# Side-chain swaps in a nanobody against holo-[acyl-carrier protein] synthase

The starting design was a 123-residue nanobody that sat with all three of its CDR loops against the strands and adjoining loops of a Bacillaceae holo-[acyl-carrier protein] synthase. All structures and binding effects here were model predictions, and experiments might show otherwise.

Target sequence: MIMGIGIDITELERWHDNKVSRKVFTHSELQWCKGEPDKYAIIWSIKEAVVKALGTGFRNNITWRDIEVINYQNNYLVKLSENVMNTFKINYNRDVFWVNVTKTNDMVLAQVIWERY

Starting nanobody: QVQLQESGGGLVQAGGSLRLSCTASGRTDILVYMGWFRQAPGKEREFVATVNLVLDSTDYADSVKGRFTISRDNAKNTVYLQMNSLKPEDTAVYYCAATYSLRIFTLSNINYWGQGTQVTVSS

A model of the two together, with the target as the first chain:
């Protein structure tokens, strides 16, 4: 059953100046990005799409660091904080967050589908 | 290709404990889940416990919640199943299982199986 869908688009120009915030990105995300603007744009857009798929915005005290994006063998996985997991009753052996990213010269599009089995 | 080797099975009295180990070798970098299924004589293979190696989460069958604990040692590519408060109903061949699937840990999604280790719980 599809529980939610989220789509986000961000402009690559926004990320050229490496305006990186520890309030948005986890240490693991910063280490993966290593200053590459395209990677910051990708991580940001996925987080936005996840929040939209959850359908809550920033209600329930959800912050950007509650959503961690992991690149694993050319796939993007979503690791959620205990707060988010408890709020939405998420279990990774039941809930899957499908992530697709498309990049053009100018923009990154992230698409997230939250499926529950 | 991935190979799985279980160890730690045996005979134990009801109320006792056992710890199973499963070591993965080969292309272990592709794995998303590792875990355990079990099969009693005349029954279908059933889910016991799993760990998501990427998202660092665990799940258990209802029948073993509170009694069994799955854990891992990433340096050794090994998962463990600590089985406490064992019952005669826990008697089965326990199979280590692994998958590179991004879906969920179910029989239809398992890519690699161990040979199994017998656990026998006497009353």
């Amino acid at each position: 059953m599809i529980m939610g869908i989220g789509i986000d688009i961000t402009e690559l120009e926004r990320w050229h100046d490496n305006k990186v915030s520890r309030k948005v990105f986890t240490h693991s995300e910063l280490q993966w990005c290593k200053g590459e603007p395209d990677k910051y744009a990708i991580i940001w857009s996925i987080k936005e799409a996840v929040v939209k798929a959850l359908g809550t915005g920033f209600r329930n005290n959800i912050t950007w660091r509650d959503i961690e994006v992991i690149n694993y063998q050319n796939n993007y996985l979503v690791k959620l904080s205990e707060n988010v997991m408890n709020t939405f009753k998420i279990n990774y052996n039941r809930d899957v967050f499908w992530v697709n990213v498309t990049k053009t010269n100018d923009m990154v599009l992230a698409q997230v589908i939250w499926e529950r089995y | 290709q991935v190979q799985l080797q279980e160890s730690g099975g045996g005979l134990v009295q009801a109320g006792g404990s056992l710890r199973l180990s499963c070591t993965a070798s080969g292309r272990t970098d592709i794995l998303v889940y590792m875990g355990w299924f079990r099969q009693a004589p005349g029954k279908e293979r059933e889910f016991v416990a799993t760990v998501n190696l990427v998202l660092d989460s665990t799940d258990y069958a209802d029948s073993v919640k509170g009694r069994f604990t799955i854990s891992r040692d990433n340096a050794k590519n090994t998962v463990y199943l600590q089985m406490n408060s064992l019952k005669p109903e826990d008697t089965a061949v326990y199979y280590c299982a692994a998958t590179y699937s991004l879906r969920i840990f179910t029989l239809s999604n398992i890519n690699y199986w161990g040979q199994g280790t017998q656990v026998t719980v006497s009353s």

Residues were numbered sequentially along each chain, not by an antibody scheme. In CDR1, Asp29 hydrogen-bonded to target Tyr72 and Gln73, the Leu31 backbone to target Tyr72, and Tyr33 to the backbone of target Tyr92. In CDR2, Val54, Leu55 and Ser57 covered a patch formed by target Tyr72, Leu77, Lys79 and Tyr92, while Asp59 hydrogen-bonded to target Asn91 and Asn93. In CDR3, Leu102, Arg103 and Ile104 lay along a stretch that included target Trp98 and Tyr117, and the Phe105 backbone bonded to target Asn93.

Every swap was made in the nanobody. Each variant was built from, and compared with, the best design so far, called the reference.

## Around target Asn93 and Trp98

The variant combining p.Asp59Phe and p.Phe105Met came out sharply down in predicted affinity. No reliable bound arrangement emerged, so the starting design remained the reference. Phenylalanine could not supply the hydrogen bonds that Asp59 had made to target Asn91 and Asn93, although the change at 105 may also have contributed.

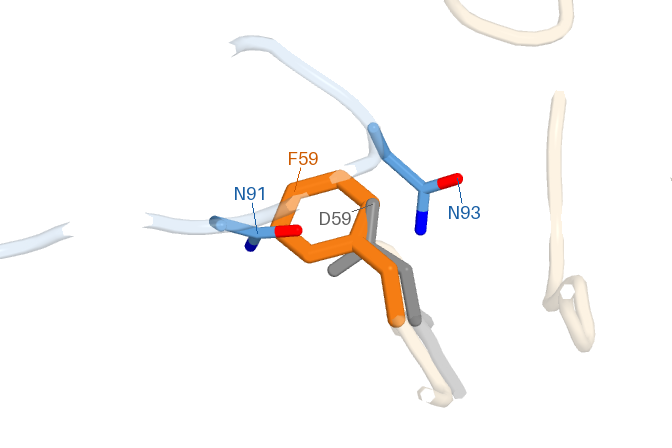
The p.Asp59Phe swap beside target Asn91 and Asn93, with the old side chain gray, the new one orange and target residues blue, as in all the close-ups. Throughout, dashed lines are the polar contacts of just the one model drawn; only those that persist from model to model count as bonds in the text.

For p.Asp59Tyr with p.Arg103Tyr, the model expected binding to fall steeply, and it could not place the nanobody with confidence. Arg103 had rested on target Trp98 and Tyr117 and hydrogen-bonded to the latter. Tyrosine offered a hydroxyl at each position, but at 59 its ring was plausibly too bulky for the compact asparagine site. Neither swap was kept.

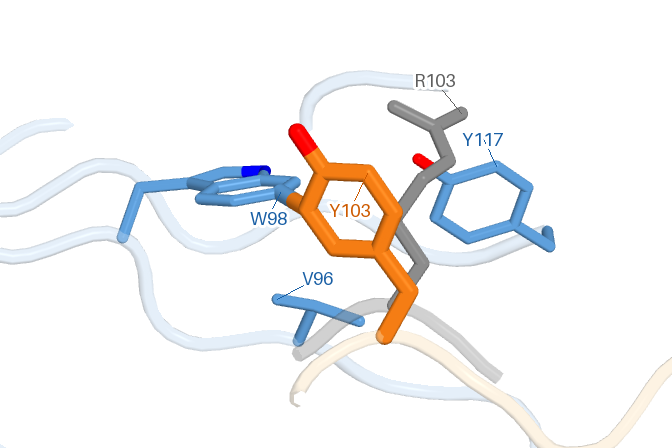
The p.Arg103Tyr swap near target Val96, Trp98 and Tyr117.

The predicted effect of p.Leu102Pro with p.Ile104Arg on binding was favorable, and this variant became the reference. Leu102 had touched target Asn75, Leu77 and Trp98, whereas proline kept only Leu77. Arg104 held on to target Tyr117 and traded the isoleucine's contacts with target Asn93 and Arg94 for Val96. Elsewhere, Leu55 left target Leu77 and Arg103 lost its hydrogen bond. These contacts did not explain the gain, though proline may have stiffened CDR3 in a useful shape.

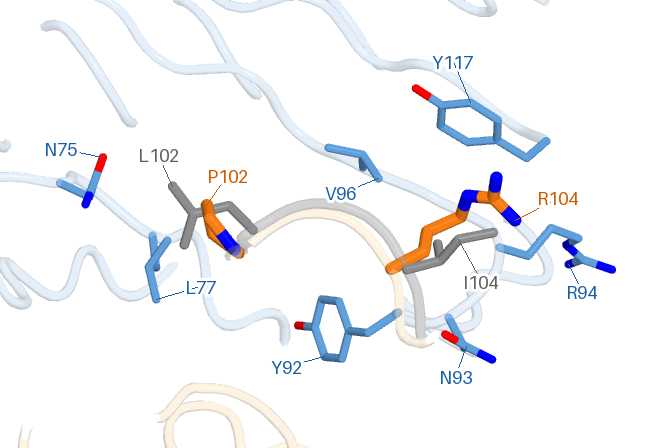
The p.Leu102Pro and p.Ile104Arg swaps among target Asn75, Leu77, Asn93, Val96 and Tyr117.

Predicted affinity went up with p.Arg103His and p.Ile110Val, and both were carried forward. Arg103 had by then leaned only on target Trp98, while histidine reached Val96 as well. A compact, flat ring plausibly suited these nonpolar strand residues better than a long charged chain. Position 110 had no lasting target contact with either residue, making histidine the likelier cause, though it was not tested alone.

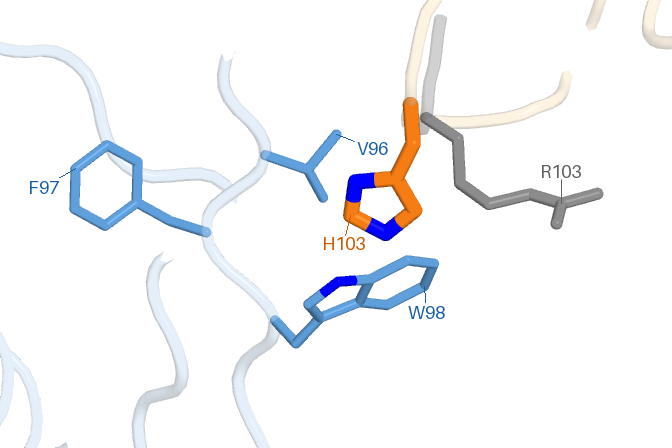
The p.Arg103His swap beside target Val96, Phe97 and Trp98.

## CDR1 and CDR3 along the target strands

With p.Leu31Arg and p.Phe105Leu, the model expected binding to drop heavily, and the reference stood. The variant had no dependable docked structure. Both original residues had bonded through their backbones, Leu31 to target Tyr72 and Phe105 to target Asn93. Since the new residues had the same backbone groups, any harm probably came indirectly, perhaps through loop shape.

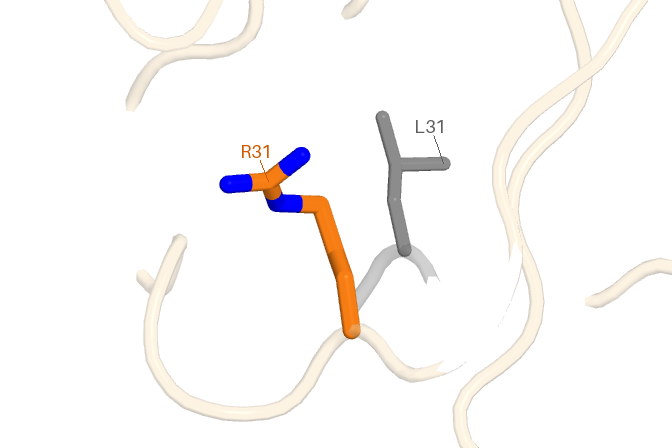
The p.Leu31Arg swap, with no target residue close enough to be drawn.

The modelled effect of p.Tyr33Ser alone was strongly detrimental, and it was discarded. Tyr33 had hydrogen-bonded to the backbone of target Tyr92, but serine made no stable contact, presumably because its hydroxyl could not reach as far. The loss spread: the Asp29 backbone released target Gln73, His103 left target Val96, and Arg104 lost a hydrogen bond that, in the reference, it made to the backbone of target Asn93. Arg104 settled against target Arg94, but the overall pattern suggested that Tyr33 had helped position both CDR1 and CDR3.

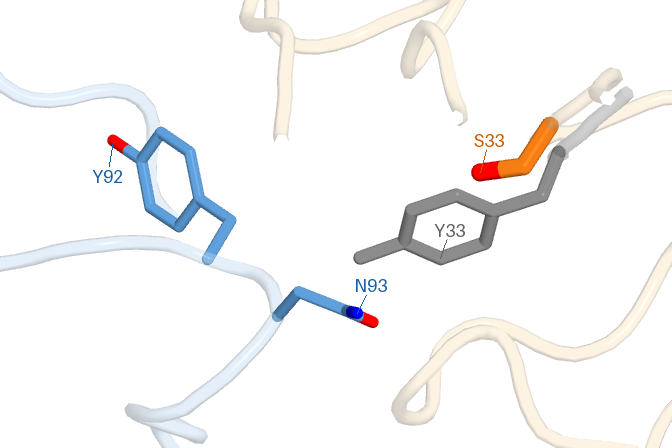
The p.Tyr33Ser swap near target Tyr92 and Asn93.

The pair p.Ile30Leu and p.Pro102Gly registered a decline in predicted affinity and was not kept. Ile30 had only grazed target Tyr72 and Gln73, and leucine sat more firmly on Gln73. Pro102, which lay against target Asn75 in this reference, gave way to a glycine with no persistent contact. Lost packing and a looser CDR3 may have outweighed the added CDR1 contact.

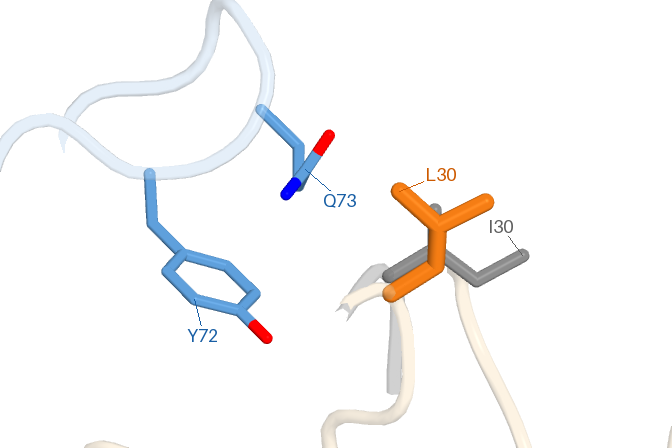
The p.Ile30Leu swap beside target Tyr72 and Gln73.

For p.Ile30Val with p.His103Asn, binding was expected to fall, so the reference was unchanged. Valine brushed target Tyr72 and Gln73 as lightly as isoleucine had. Asn103 retained target Trp98 but lost Val96, consistent with a small amide covering this nonpolar surface less well than the histidine ring.

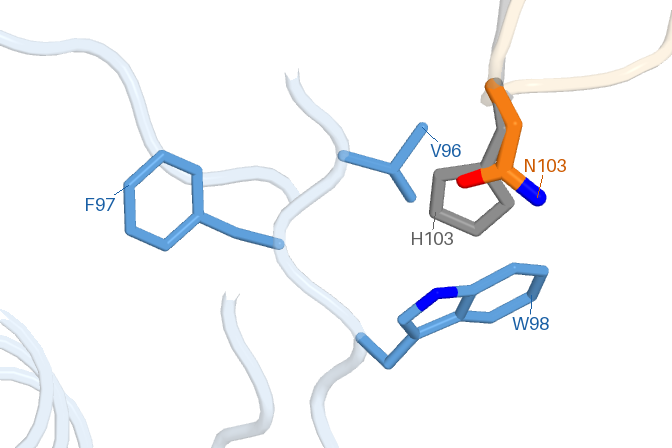
The p.His103Asn swap beside target Val96, Phe97 and Trp98.

## Target Lys79 and the Asn93 loop

The computed effect of p.Asp56Asn with p.Pro102Gly was severely detrimental, leaving no trustworthy complex and no swap to keep. In the reference, Asp56 formed a salt bridge with target Lys79, and asparagine preserved its shape without the charge. Glycine again displaced the proline that touched target Asn75. Because the earlier Gly102 variant had still docked, losing the charge probably added to the damage.

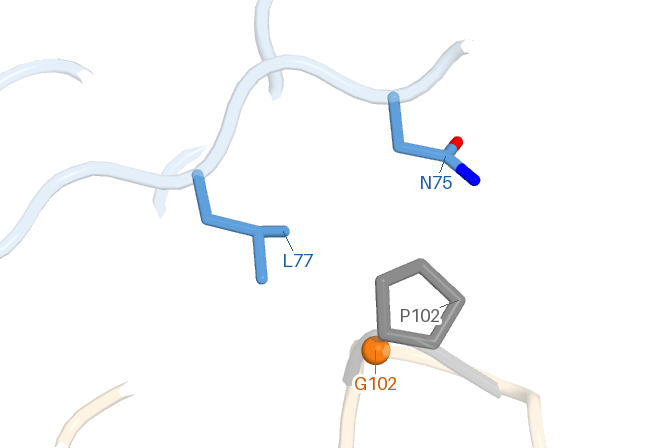
The p.Pro102Gly swap near target Asn75 and Leu77, with the variant laid onto the earlier design's pose.

Predicted affinity was far down for p.Leu55Ala with p.Asp56Phe, and the pair was dropped. The model found no convincing way to seat this variant. Leu55 had packed against target Lys79 and Tyr92, next to the Asp56 salt bridge. Alanine removed most of that nonpolar bulk and phenylalanine removed the charge, so target Lys79 presumably lost both kinds of partner.

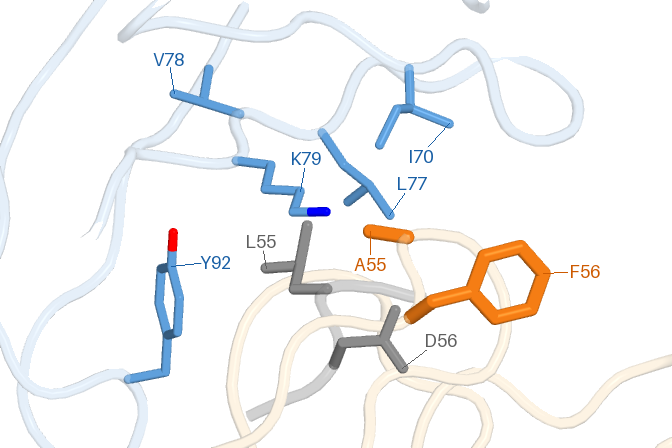
The p.Leu55Ala and p.Asp56Phe swaps near target Ile70, Leu77, Lys79 and Tyr92.

For p.Arg104Lys with p.Phe105Tyr, the model expected a large fall in binding and gave no credible placement, so the reference held. Arg104 had bonded to the backbone of target Asn93 and packed against Asn93, Val96 and Tyr117. Lysine kept the charge but lacked the flat guanidinium group, while tyrosine added a hydroxyl to the residue whose backbone also held target Asn93. Both swaps looked conservative, and either could have been responsible.

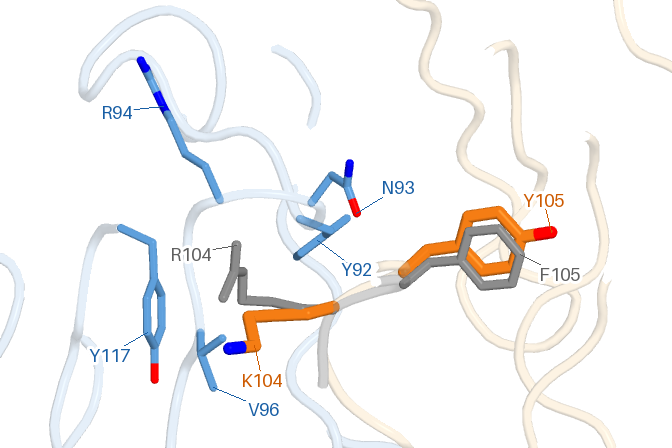
The p.Arg104Lys and p.Phe105Tyr swaps near target Asn93, Arg94, Val96 and Tyr117.

The predicted effect of p.Ile30Leu with p.Arg104His was strongly unfavorable, and neither was retained. Leu30 again packed on target Gln73. His104 preserved the bond to the target Asn93 backbone and the contact with Tyr117, but packed on target Arg94 instead of Asn93 and Val96. Keeping that hydrogen bond was therefore not enough, and arginine's reach to target Val96 may have mattered.

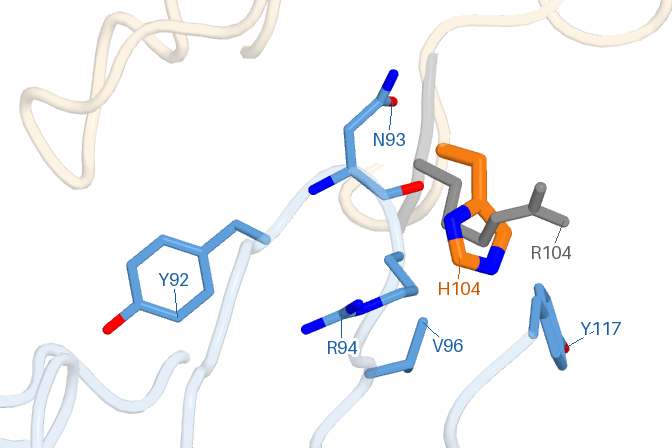
The p.Arg104His swap among target Asn93, Arg94, Val96 and Tyr117.

## Target Tyr72 and the neighboring contacts

The single swap p.Val32Ala raised predicted affinity and gave a new reference. Alanine rested on target Tyr72 just as valine had. In addition, the Ile30 backbone gained a hydrogen bond to that tyrosine and Pro102 regained target Leu77, although Arg104 stopped packing on target Asn93. The smaller side chain may have let CDR1 settle closer to the target strand.

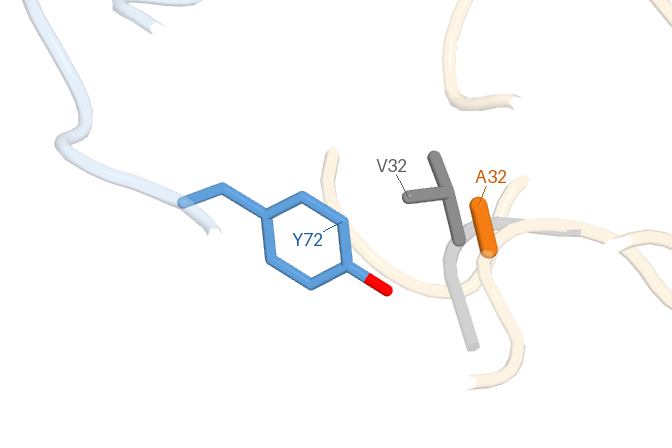
The p.Val32Ala swap beside target Tyr72.

For p.Leu55Gln with p.Arg104Gly, the model expected binding to fall a long way, and the variant was set aside without a well-defined complex. Glutamine put a polar amide where leucine had met target Lys79 and Tyr92. Glycine removed the side chain that had spanned target Val96 and Tyr117. With CDR2 and CDR3 altered together, the loss could not be assigned to either.

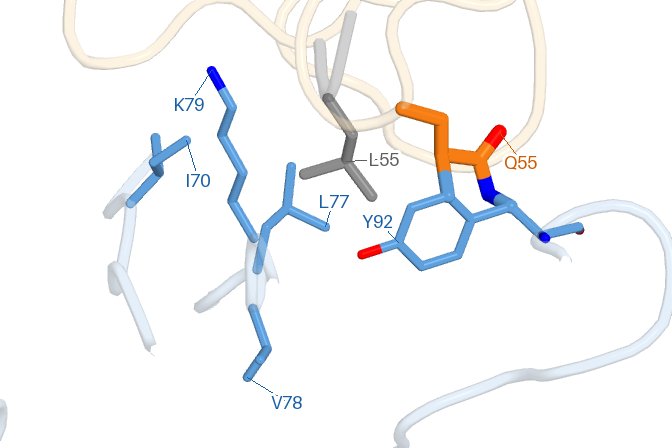
The p.Leu55Gln swap near target Ile70, Leu77, Lys79 and Tyr92.

The modelled effect of p.Asp56Gly on binding was detrimental, so aspartate stayed. The salt bridge to target Lys79 disappeared, and glycine made no regular contact in its place. This isolated swap supported a role for the charge pair, although added flexibility may also have counted. The decline was milder than in the double variants involving position 56.

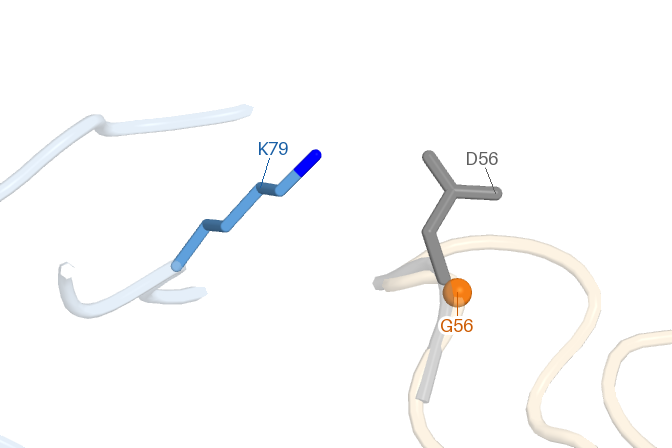
The p.Asp56Gly swap beside target Lys79.

Predicted affinity stayed about level with p.Leu31Ile and p.Leu53Phe, and the reference was retained. Ile31 only skimmed target Tyr72, without the backbone hydrogen bond that Leu31 had made. Neither leucine nor phenylalanine at 53 engaged the target consistently, which may explain why the larger ring was tolerated.

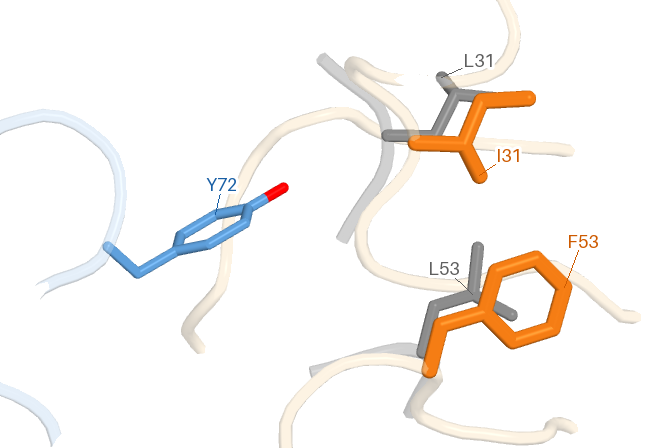
The p.Leu31Ile and p.Leu53Phe swaps, with target Tyr72 drawn.

With p.Ala32Val and p.Arg104Gly, binding was expected to fall sharply, and neither swap was adopted. No secure docking was found. Valine at 32 had been compatible with a bound structure before, packing on target Tyr72 as alanine did. The likelier main cause was therefore glycine at 104, in place of the arginine that had engaged target Asn93, Val96 and Tyr117.

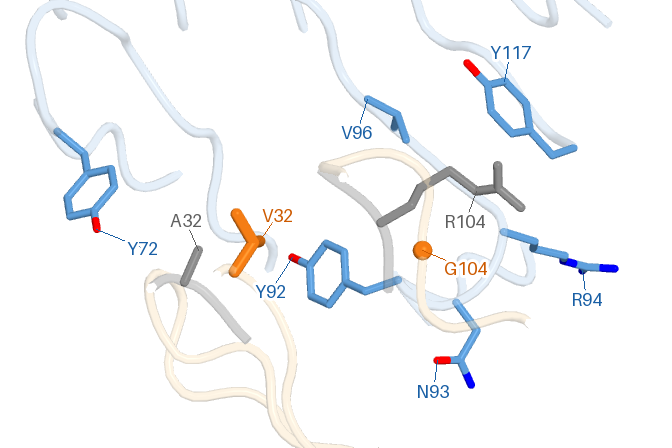
The p.Ala32Val and p.Arg104Gly swaps near target Tyr72, Asn93, Val96 and Tyr117.

The predicted effect of p.Asp59Glu with p.Phe105Ser was heavily detrimental, with no reliable binding mode, and the reference stood. Glutamate kept the charge but was longer, which may have misaligned the hydrogen bonds to target Asn91 and Asn93. Serine removed the ring from position 105, whose backbone had bonded to target Asn93. The two effects could not be separated.

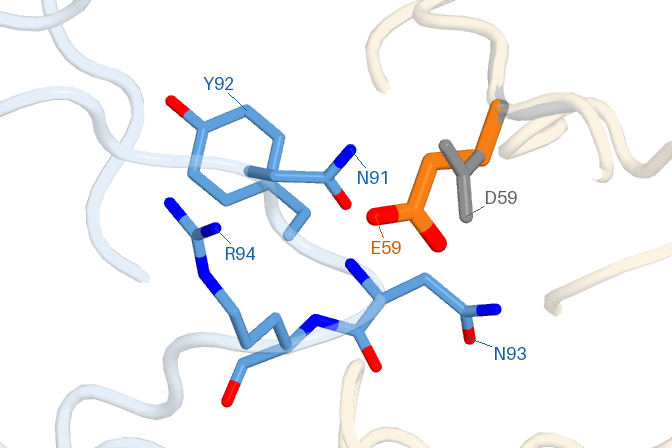
The p.Asp59Glu swap near target Asn91, Tyr92, Asn93 and Arg94, with the variant laid onto the earlier design's pose.

On its own, p.Leu31Ile left predicted affinity essentially flat and was not carried forward. The backbone hydrogen bond to target Tyr72 again gave way to a glancing contact. That bond appeared dispensable here, perhaps because Ile30 and Ala32 also engaged the same tyrosine in the reference.

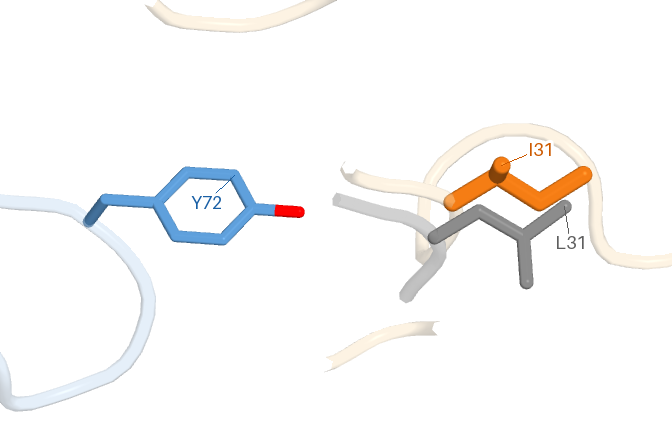
The p.Leu31Ile swap beside target Tyr72.

## The assembled interface

The best design overall carried p.Val32Ala, p.Leu102Pro, p.Arg103His, p.Ile104Arg and p.Ile110Val. Its predicted binding was far better than that of the starting design, and its interface was modelled with confidence.

Final nanobody: QVQLQESGGGLVQAGGSLRLSCTASGRTDILAYMGWFRQAPGKEREFVATVNLVLDSTDYADSVKGRFTISRDNAKNTVYLQMNSLKPEDTAVYYCAATYSPHRFTLSNVNYWGQGTQVTVSS

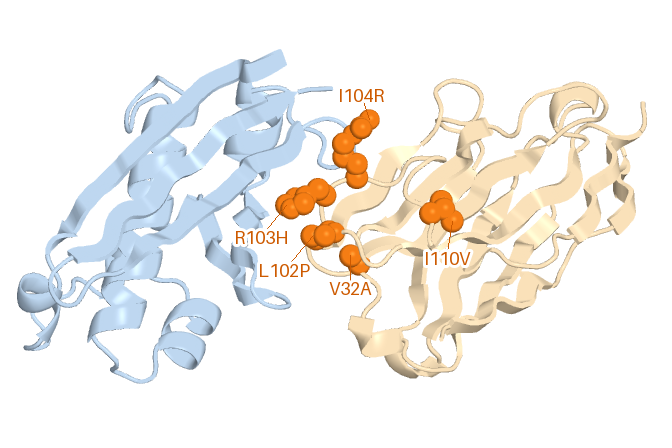
The whole final complex, with the target pale blue, the nanobody pale orange and the side chains that differ from the start shown as orange spheres.

## What the predictions favored on this target

At target Tyr72, the predictions favored a close approach by CDR1, with backbone hydrogen bonds from nanobody residues 30 and 31, a small alanine at 32, and Val54 packing alongside from CDR2. Target Tyr92 was best met by the long reach of nanobody Tyr33, and target Lys79 by a negative charge at 56. The swaps at 32, 33 and 56 gave the firmest evidence, because each position was tested alone.

Paired swaps pointed, less certainly, to nonpolar Leu55 against target Lys79 and Tyr92, and to a short carboxylate at 59 for target Asn91 and Asn93. In CDR3, the preferred set was rigid Pro102 on target Leu77, the His103 ring on target Val96 and Trp98, and long Arg104 bridging the target Asn93 backbone, Val96 and Tyr117. Phe105 was also worth preserving, since every variant that replaced it lost a dependable bound structure, though always alongside another swap.

The predictions argued against shortening Tyr33 or removing the charge at 56 and, more tentatively, against glycine in CDR3 and larger residues at 59. Even similar-looking substitutes at 59, 104 and 105 appeared only in variants with much weaker predicted binding. Isoleucine at 31 and phenylalanine at 53 were tolerated but offered no predicted gain.